Target, bacteriophage VT1-Sakai protein H0018: MTTYTNTSYVAKDVGASPSTLMTVAGATTAAITSLVVANTTVAAITTDVYFTRSAVDYYIVKGADVPIGGALEVMQGSRIVLIAADVLKVATNASSSADVIVSVLNAS
Starting binder, a 75-residue minibinder: SLEEEFLEILLEFVENLIAQLRQAKKTGDKPEAKDAAKAMRAIAAELEDAEDLTPEQRELFEELQEVIEEYEKSQ

Computed backbone of the complex, before any changes:
């Protein structure tokens, strides 16, 4: 029997050191439904969003602009599915510069 | 339903995975092909238990299984 749940994960004050948004649990497949990077500074920033699978980093966006007073919806209609042990990560180019929310639909 | 929403996302992603595996094989990128195949196997296992695939979705699932088999024979 497969169980389907909606879950969200957050990271506050994301900066240049990558923050882990989520790690996909065993026997779980996670479909990303939205991912928002909100600029909390008074300057434009850039953001990297990627996942690590088998010690390799796969970028969803790299160096994407997030404007002053704005937010970036990273998915932009793309369909990305993560599998067990994948680690979803985010970083920016400035310390404590973004709050990030990811919404996922899990099948387990 | 959540299952219907999940399957729509998953099967659209399957189309992208098949393309990724074919490209990785064409360019000789063995680590990328291996990672794509790993994801494809996990997704095929998830789809095996799905009860309500449309005919179009079932065709794509069958294509996924064929692509996995072809890759595994070529290893």
């Amino acid at each position: 029997m497969t169980t389907y749940t909606n879950t969200s994960y957050v990271a506050k004050d994301v900066g240049a050191s990558p923050s882990t948004l989520m790690t996909v649990a065993g026997a779980t497949t996670a479909a990303i439904t939205s991912l928002v990077v909100a600029n909390t500074t008074v300057a434009a920033i850039t953001t990297d969003v990627y996942f690590t699978r088998s010690a390799v980093d796969y970028y969803i966006v790299k160096g994407a602009d997030v404007p002053i007073g704005g937010a970036l919806e990273v998915m932009q209609g793309s369909r990305i599915v993560l599998i067990a042990a994948d680690v979803l990560k985010v970083a920016t180019n400035a310390s404590s510069s973004a709050d990030v929310i990811v919404s996922v639909l899990n099948a387990s | 339903s959540l299952e219907e929403e999940f399957l729509e996302i998953l099967l659209e992603f399957v189309e992208n995975l098949i393309a990724q595996l074919r490209q990785a094989k064409k360019t000789g990128d063995k680590p990328e092909a291996k990672d794509a195949a790993k994801a494809m196997r996990a997704i095929a296992a998830e789809l095996e238990d799905a009860e309500d695939l449309t005919p179009e979705q079932r065709e794509l699932f069958e294509e996924l299984q064929e692509v996995i088999e072809e890759y595994e024979k070529s290893q």

The site on the target is mostly strand. Tyr4, Thr5 and Asn6 lie beside Thr29, Ala30 and Ala31, with Leu105, Asn106 and Ala107 close by, which makes a patch of mainly small or greasy side chains around one tyrosine. Further along are Val81 and Ile83, then a more polar corner formed by Arg53, Ser54 and Tyr58. Arg79 adds a positive charge from a loop, and Met1 and Thr2 form the chain's loose start. The binder meets all this with two helices, called helix 1 and helix 2 here.

Nothing here has been tested in a lab: the structures are predicted, and each effect is judged by how favorably a structure prediction model rates the interface. Each variant is compared with the running best, and replaces it only if computed binding goes up.

What happens if three changes are made together near the start of helix 1: E3K, E5S and F6L?

Result: computed binding goes down sharply, and the starting design stays the running best. In that design, the binder's Phe6 covers Tyr4, Thr29, Ala31, Leu105 and Ala107 of the target, while Glu3 rests on Tyr4 and Glu5 on Leu105. The model finds no trustworthy placement for the variant, so there are no new contacts to read. Leucine is smaller than phenylalanine and may cover less of the patch, but the three changes can't be told apart.

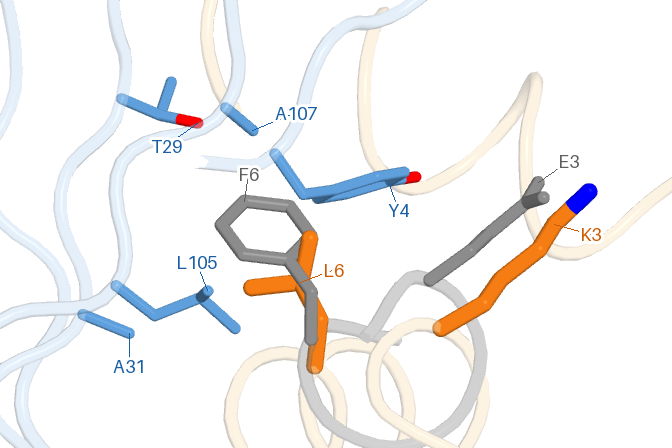
Close-up of F6L and E3K near target residues Tyr4, Thr29, Ala31, Leu105 and Ala107, with the old side chains gray, the new ones orange and the target's residues blue. These views use one predicted model apiece and draw its polar contacts as dashes; some don't hold up in repeat predictions, and the text doesn't count them.

Can the binder take L2T and F13H on helix 1 together with K38D on helix 2?

Result: computed binding again goes down sharply, and the running best is unchanged. Before the changes, Leu2 packs against Tyr4 and Leu105, Phe13 against Arg79, Ile80 and Val81, and Lys38 hydrogen-bonds to Ser54 while lying against Ile83. Afterwards no reliable pose remains. All three changes put a more polar or differently charged group where a contact was, which probably costs greasy packing, though no single one can be blamed.

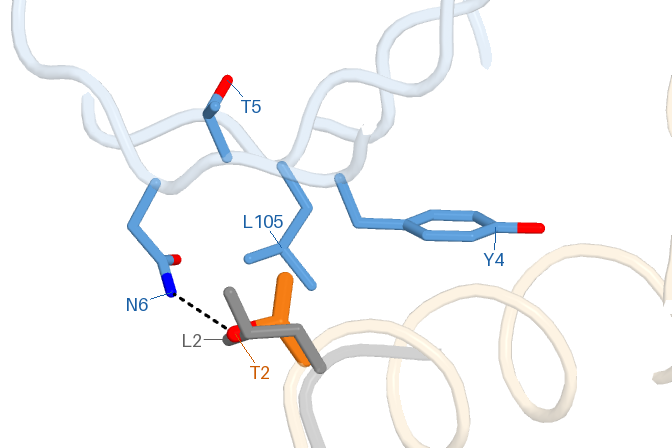
Close-up of L2T near target residues Tyr4, Thr5, Asn6 and Leu105.

What does F6M do when it is the only change?

Result: computed binding goes down sharply, so Phe6 stays. With a single change, the effect belongs to position 6 in this background. Phe6 touches five target residues, and the model can't place the methionine variant with confidence. Methionine is greasy too, but it lacks the aromatic ring, and the rest of this binder may depend on that ring.

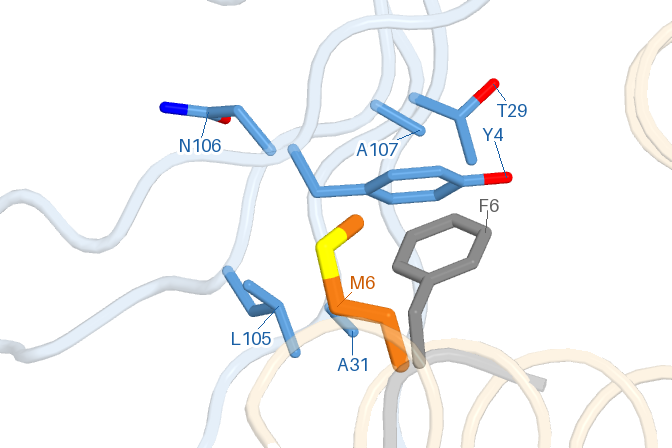
Close-up of F6M, with the variant laid onto the earlier design's pose, near target residues Tyr4, Thr29, Ala31, Leu105, Asn106 and Ala107.

And if F6M comes with two changes on helix 2, D35N and E46V?

Result: computed binding goes up by a large margin, and this variant becomes the running best. Met6 now touches everything Phe6 touched, plus Ala30. Asp35 packed on Arg53 and Tyr58 and hydrogen-bonded to Tyr58; Asn35 packs on Arg53, hydrogen-bonds to Ser54 and Tyr58, and its side chain also reaches the backbone of Arg53. Val46 rests on Ala107, as Glu46 did. Elsewhere, Glu32 gains a hydrogen bond and packing with Tyr58, Ile43 gains Val81, and Glu12 no longer packs on Arg79. Removing two negative charges from helix 2 may help it settle on this largely uncharged surface. F6M alone fell, so the gain needs at least one of its partners, but which one is unknown.

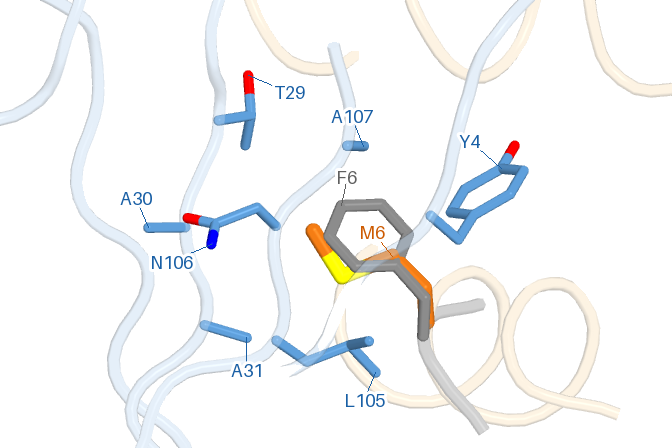
Close-up of F6M near target residues Tyr4, Thr29, Ala30, Ala31, Leu105, Asn106 and Ala107.

How does the new running best respond to F13E, midway along helix 1?

Result: computed binding goes up, and Glu13 is carried forward. The contacts alone don't explain this, because they shrink: Phe13 touches Arg79, Ile80 and Val81, while Glu13 keeps only Val81. One possibility is that a negative charge is welcome in the neighborhood of the positive Arg79, even without a direct contact.

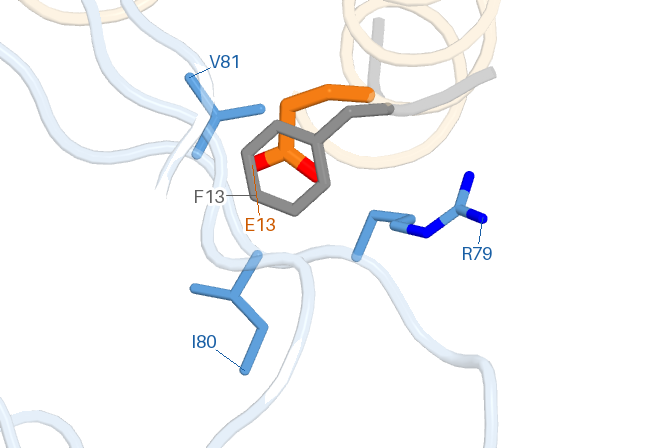
Close-up of F13E near target residues Arg79, Ile80 and Val81.

What if E3R and E13G on helix 1 are combined with N35F on helix 2?

Result: computed binding goes down sharply, and the running best keeps all three of its residues. Arg3 still packs on Tyr4, as Glu3 did. Gly13 has no steady contact, so the touch on Val81 is gone. Phe35 packs on Phe51, Arg53 and Tyr58, but gives up Asn35's hydrogen bonds to Ser54, Tyr58 and the backbone of Arg53. Glu32 loses Tyr58 and Ala39 loses Ile83. A greasy ring can't replace the hydrogen bonds of an amide, which is a likely part of the loss, although the changes aren't separated.

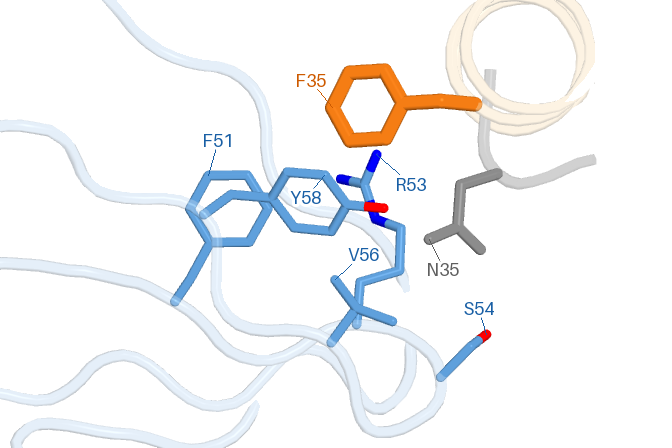
Close-up of N35F near target residues Phe51, Arg53, Ser54, Val56 and Tyr58.

Would E13Q, A39D and D49E, made together, be accepted?

Result: computed binding goes down, though less steeply than in the previous variant, and nothing is carried forward. Gln13 keeps Val81 and adds a hydrogen bond to the backbone of Arg79. Asp39 trades Ala39's packing on Ile83 for a salt bridge with Arg53. Glu49 keeps Asp49's hydrogen bonds to Thr2 but loses Met1. Glu32 also lets go of Tyr58, and Asn35 bonds to the side chain of Arg53 instead of its backbone. The new polar contacts evidently don't make up for what is lost; perhaps a charge at 39 sits poorly where a small greasy residue met Ile83.

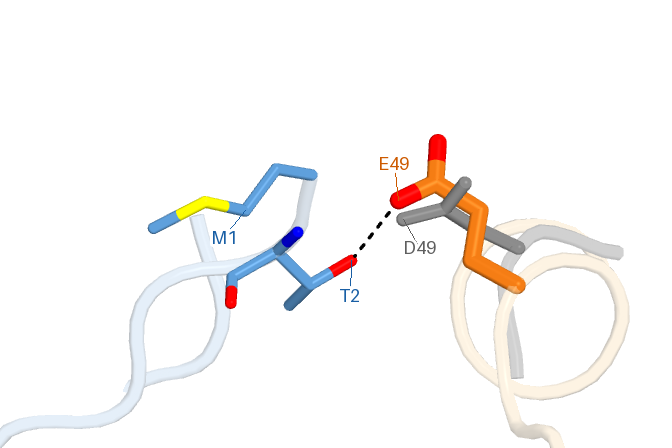
Close-up of D49E near target residues Met1 and Thr2.

Does L7K, on helix 1, change anything?

Result: computed binding stays about level, so Leu7 is kept. Leu7 only grazes Tyr4, and Lys7 makes no steady contact at all. Nearby, Met6 swaps Thr29 for Asn106. A residue at the edge of the interface probably has little to lose, even when its chemistry changes completely.

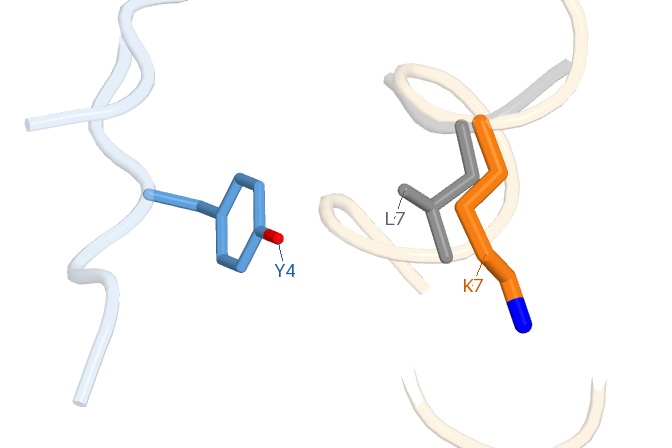
Close-up of L7K near target residue Tyr4.

What follows from L2H on helix 1 with N35D and I43V on helix 2?

Result: computed binding goes down, and the running best stands. His2 holds on to Tyr4 and Leu105 and gains a hydrogen bond to Asn6, but loses Thr5. Asp35 keeps its hydrogen bonds to Ser54 and Tyr58 but not the one to the backbone of Arg53. Val43 merely brushes Val81, where Ile43 packed properly, and Glu32 loses Tyr58. The shorter valine may simply reach less far, but the drop belongs to the three changes together.

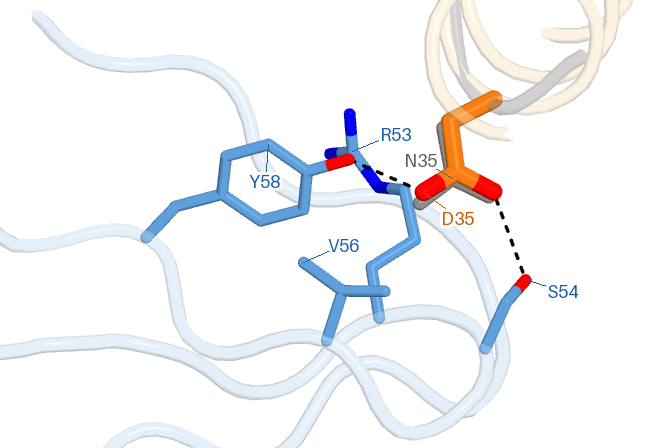
Close-up of N35D near target residues Arg53, Ser54, Val56 and Tyr58.

Is there room for a longer side chain at helix 2's position 39, as in A39M?

Result: computed binding is essentially unchanged, and Ala39 stays. Met39 touches Arg53 and Val81 as well as Ile83, the only residue Ala39 reached. Val46 also gains Tyr4, and Asp49 gains a hydrogen bond to the backbone of Met1. Against that, Glu32 loses Tyr58, and Asn35 exchanges the backbone of Arg53 for its side chain. These gains and losses may roughly cancel, a reminder that more contacts don't guarantee a better prediction.

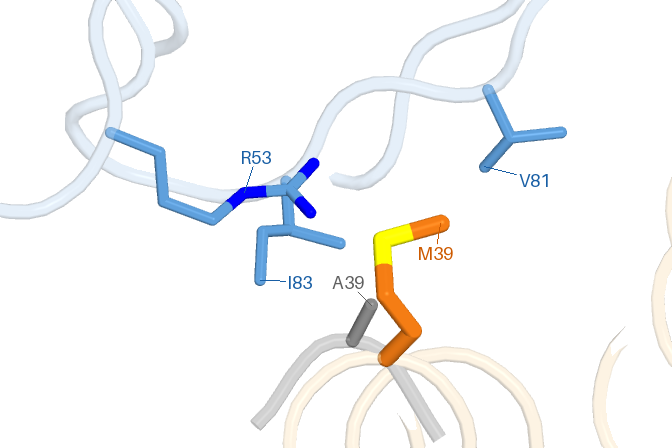
Close-up of A39M near target residues Arg53, Val81 and Ile83.

What do M6F, N35D and V46K do as a set?

Result: computed binding goes down sharply, and none of the three is kept. Phe6 still covers most of the patch, losing Ala31 and gaining Asn106. Asp35 again gives up the backbone of Arg53. Lys46 keeps Ala107, adds Thr29 and hydrogen-bonds to the backbone of Ala27. Leu2 loses Leu105 and Glu32 loses Tyr58. So many contacts survive that they don't account for the size of the fall.

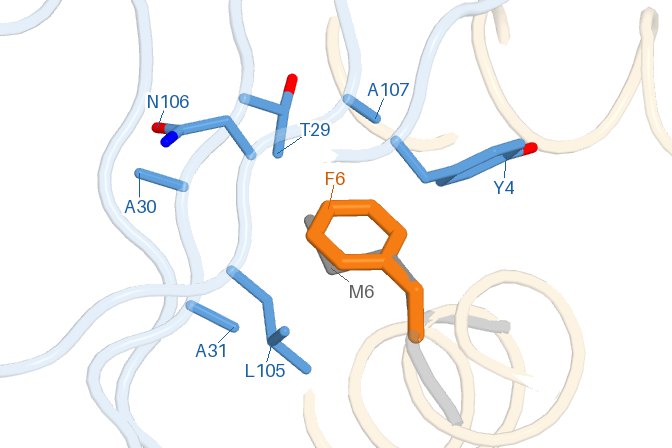
Close-up of M6F near target residues Tyr4, Thr29, Ala30, Ala31, Leu105, Asn106 and Ala107.

How does helix 1 take I9K on its own?

Result: computed binding goes down sharply, and Ile9 remains. Ile9 packs on Ala31 and Arg79; Lys9 has no steady contact with the target, and Leu2 loses Thr5. The likely reason is charge: lysine is poorly matched to a greasy spot, and it brings a second positive charge close to Arg79.

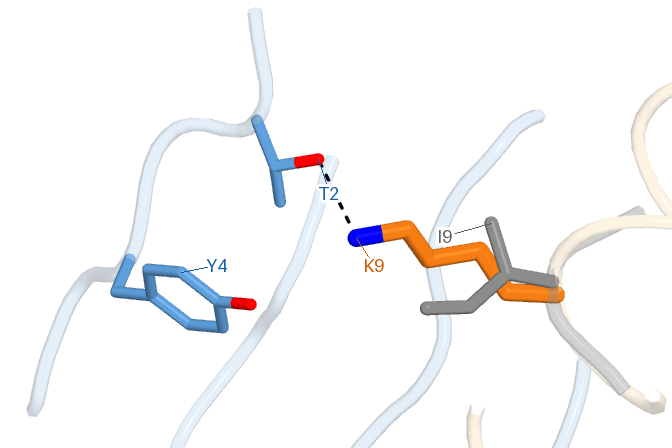
Close-up of I9K, with the old binder laid onto the new pose, near target residues Thr2 and Tyr4.

What if E3Y and L7N on helix 1 are joined by N35G on helix 2?

Result: computed binding goes down sharply, and the running best doesn't move. Tyr3 packs on Tyr4 just as Glu3 did, and Asn7 grazes it just as Leu7 did. The clear difference is at 35, where glycine has no side chain and every contact with Arg53, Ser54 and Tyr58 disappears. That makes N35G the leading suspect, though not a proven one.

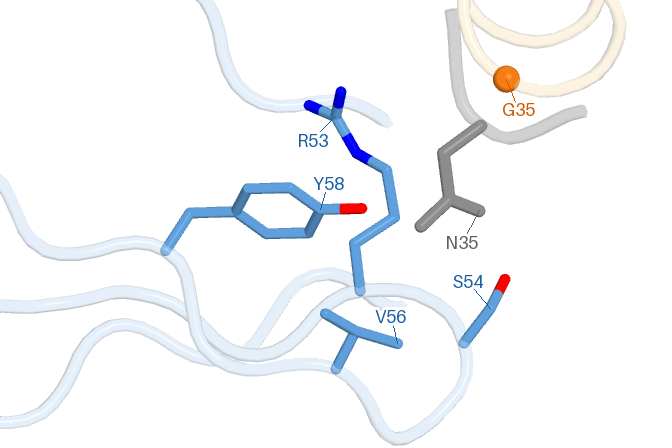
Close-up of N35G near target residues Arg53, Ser54, Val56 and Tyr58.

Can a greasy residue stand in at helix 2's position 32, with E32L?

Result: computed binding goes down, and Glu32 is retained. Glu32 packs on Tyr58 and hydrogen-bonds to it; Leu32 has no steady contact. Asn35 is disturbed too, losing its packing on Arg53 and its hydrogen bonds to Ser54 and to the backbone of Arg53, while gaining one to Arg53's side chain. Leucine can't form a side-chain hydrogen bond, which probably matters in this polar corner. Still, A39M also lost the Glu32 contact and stayed level, so that contact can't be the whole story.

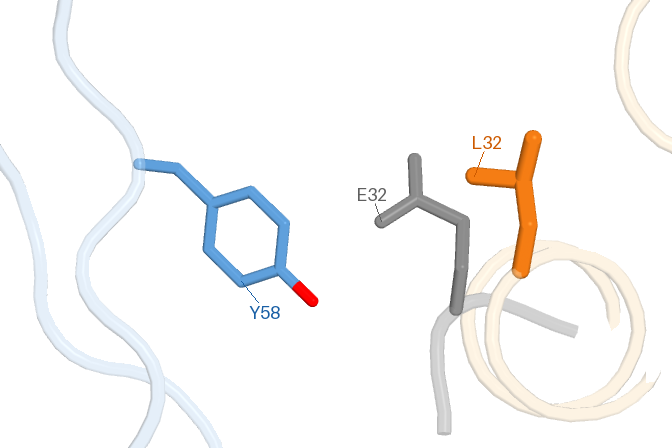
Close-up of E32L near target residue Tyr58.

Does the charge at position 3 matter, as tested by E3Q?

Result: computed binding barely shifts, and Glu3 stays. Both side chains pack on Tyr4. Glutamine is close to glutamate in size and differs mainly in lacking the charge, so the charge itself seems to count for little here.

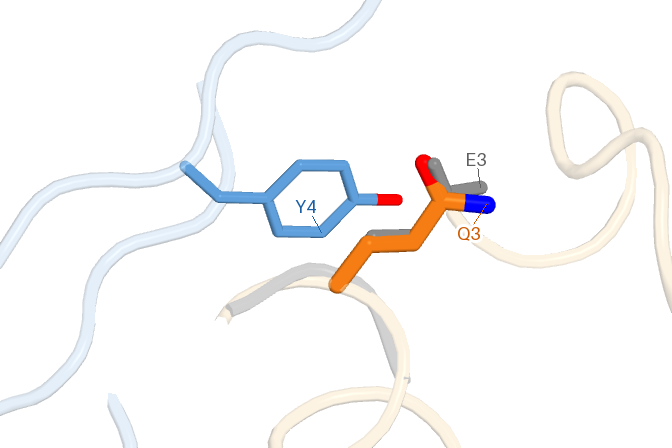
Close-up of E3Q near target residue Tyr4.

Could L7M turn a glancing touch into a real one?

Result: computed binding remains about where it was, so Leu7 is kept. Met7 does pack on Tyr4, but Leu2 loses Thr5, and Met6 gives up Thr29 and Ala30 for Asn106. The new contact may be paid for by its neighbors.

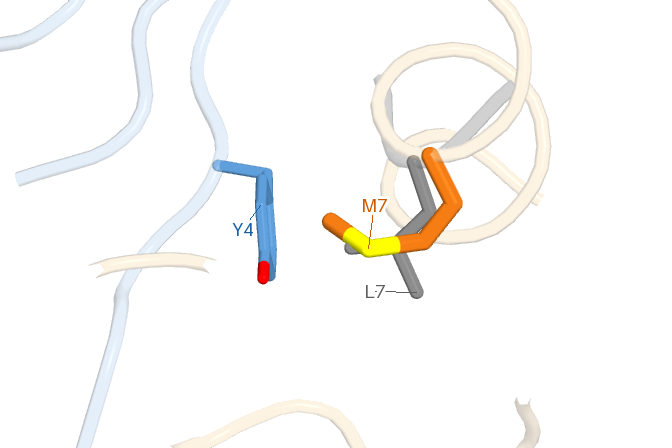
Close-up of L7M near target residue Tyr4.

What about L2M and M6F on helix 1 with N35D on helix 2?

Result: computed binding goes down sharply, and the running best holds. Met2 keeps all of Leu2's contacts: Tyr4, Thr5 and Leu105. Phe6 keeps all of Met6's and adds Asn106. Asp35 loses the backbone of Arg53, Glu32 loses Tyr58, and Lys38 loses its hydrogen bond to Ser54. M6F and N35D also fell sharply together with V46K, whereas N35D without M6F fell less. This hints that the bulkier aromatic ring no longer suits position 6, but no variant tests it alone in this background.

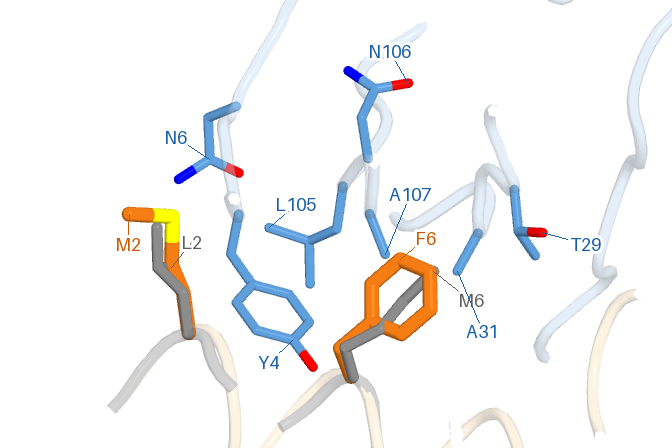
Close-up of M6F and L2M near target residues Tyr4, Asn6, Thr29, Ala31, Leu105, Asn106 and Ala107.

And does Q20E, toward the far end of helix 1, make a difference?

Result: computed binding stays level, and Gln20 is kept. Gln20 only skims Tyr58, and Glu20 has no steady contact. With so little interaction to begin with, the added charge probably has little to act on.

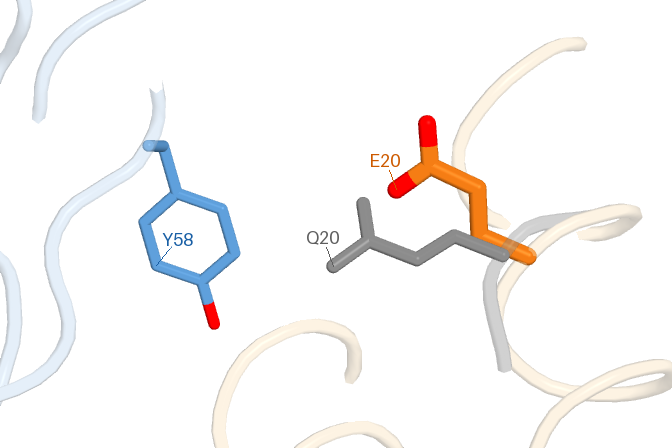
Close-up of Q20E near target residue Tyr58.

The overall best is therefore the design with F6M, D35N, E46V and F13E, and its computed binding is far above the starting design's.

Final binder: SLEEEMLEILLEEVENLIAQLRQAKKTGDKPEAKNAAKAMRAIAAVLEDAEDLTPEQRELFEELQEVIEEYEKSQ

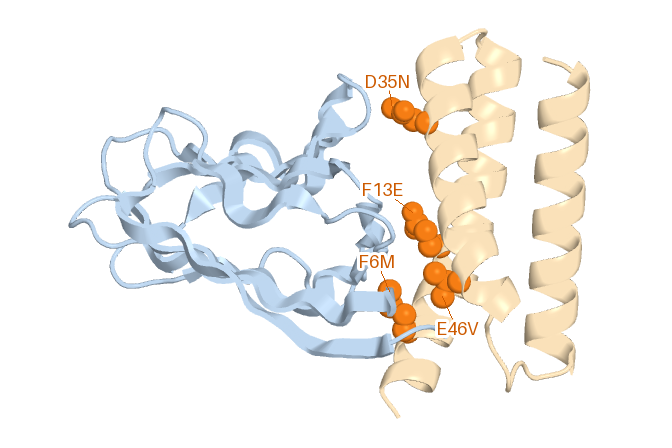
The whole final complex, with the target in pale blue, the binder in pale orange and the side chains that differ from the start shown as orange spheres.

What does this target want from a binder? The predictions favor a greasy face on helix 1, set against Tyr4, Ala31 and Leu105. Position 9 gives the clearest lesson: it wants a greasy side chain, and lysine alone is costly. Position 2 appears to want the same, since threonine and histidine both appear in variants that fall, though always in company. At position 6, methionine works alongside Asn35 and Val46 but failed without them, so a core residue should be judged with its partners.

At position 13, glutamate is favored over phenylalanine, while glycine and glutamine appear only in combinations that fall. On helix 2, the corner of Arg53, Ser54 and Tyr58 favors polar side chains that can hydrogen-bond: asparagine at 35 and glutamate at 32. Phenylalanine, glycine and aspartate at 35 all occur in losing sets, so the case against each is suggestive only. Valine at 46 belongs to the winning set, resting on Ala107.

Positions 3, 7 and 20 tolerate the single changes tried, and 39 accepts methionine as readily as alanine, so they offer freedom but no predicted gain so far. The things to avoid are a positive charge in the greasy patch near Arg79, the loss of polar side chains facing Tyr58, and the assumption that a longer list of contacts means stronger predicted binding.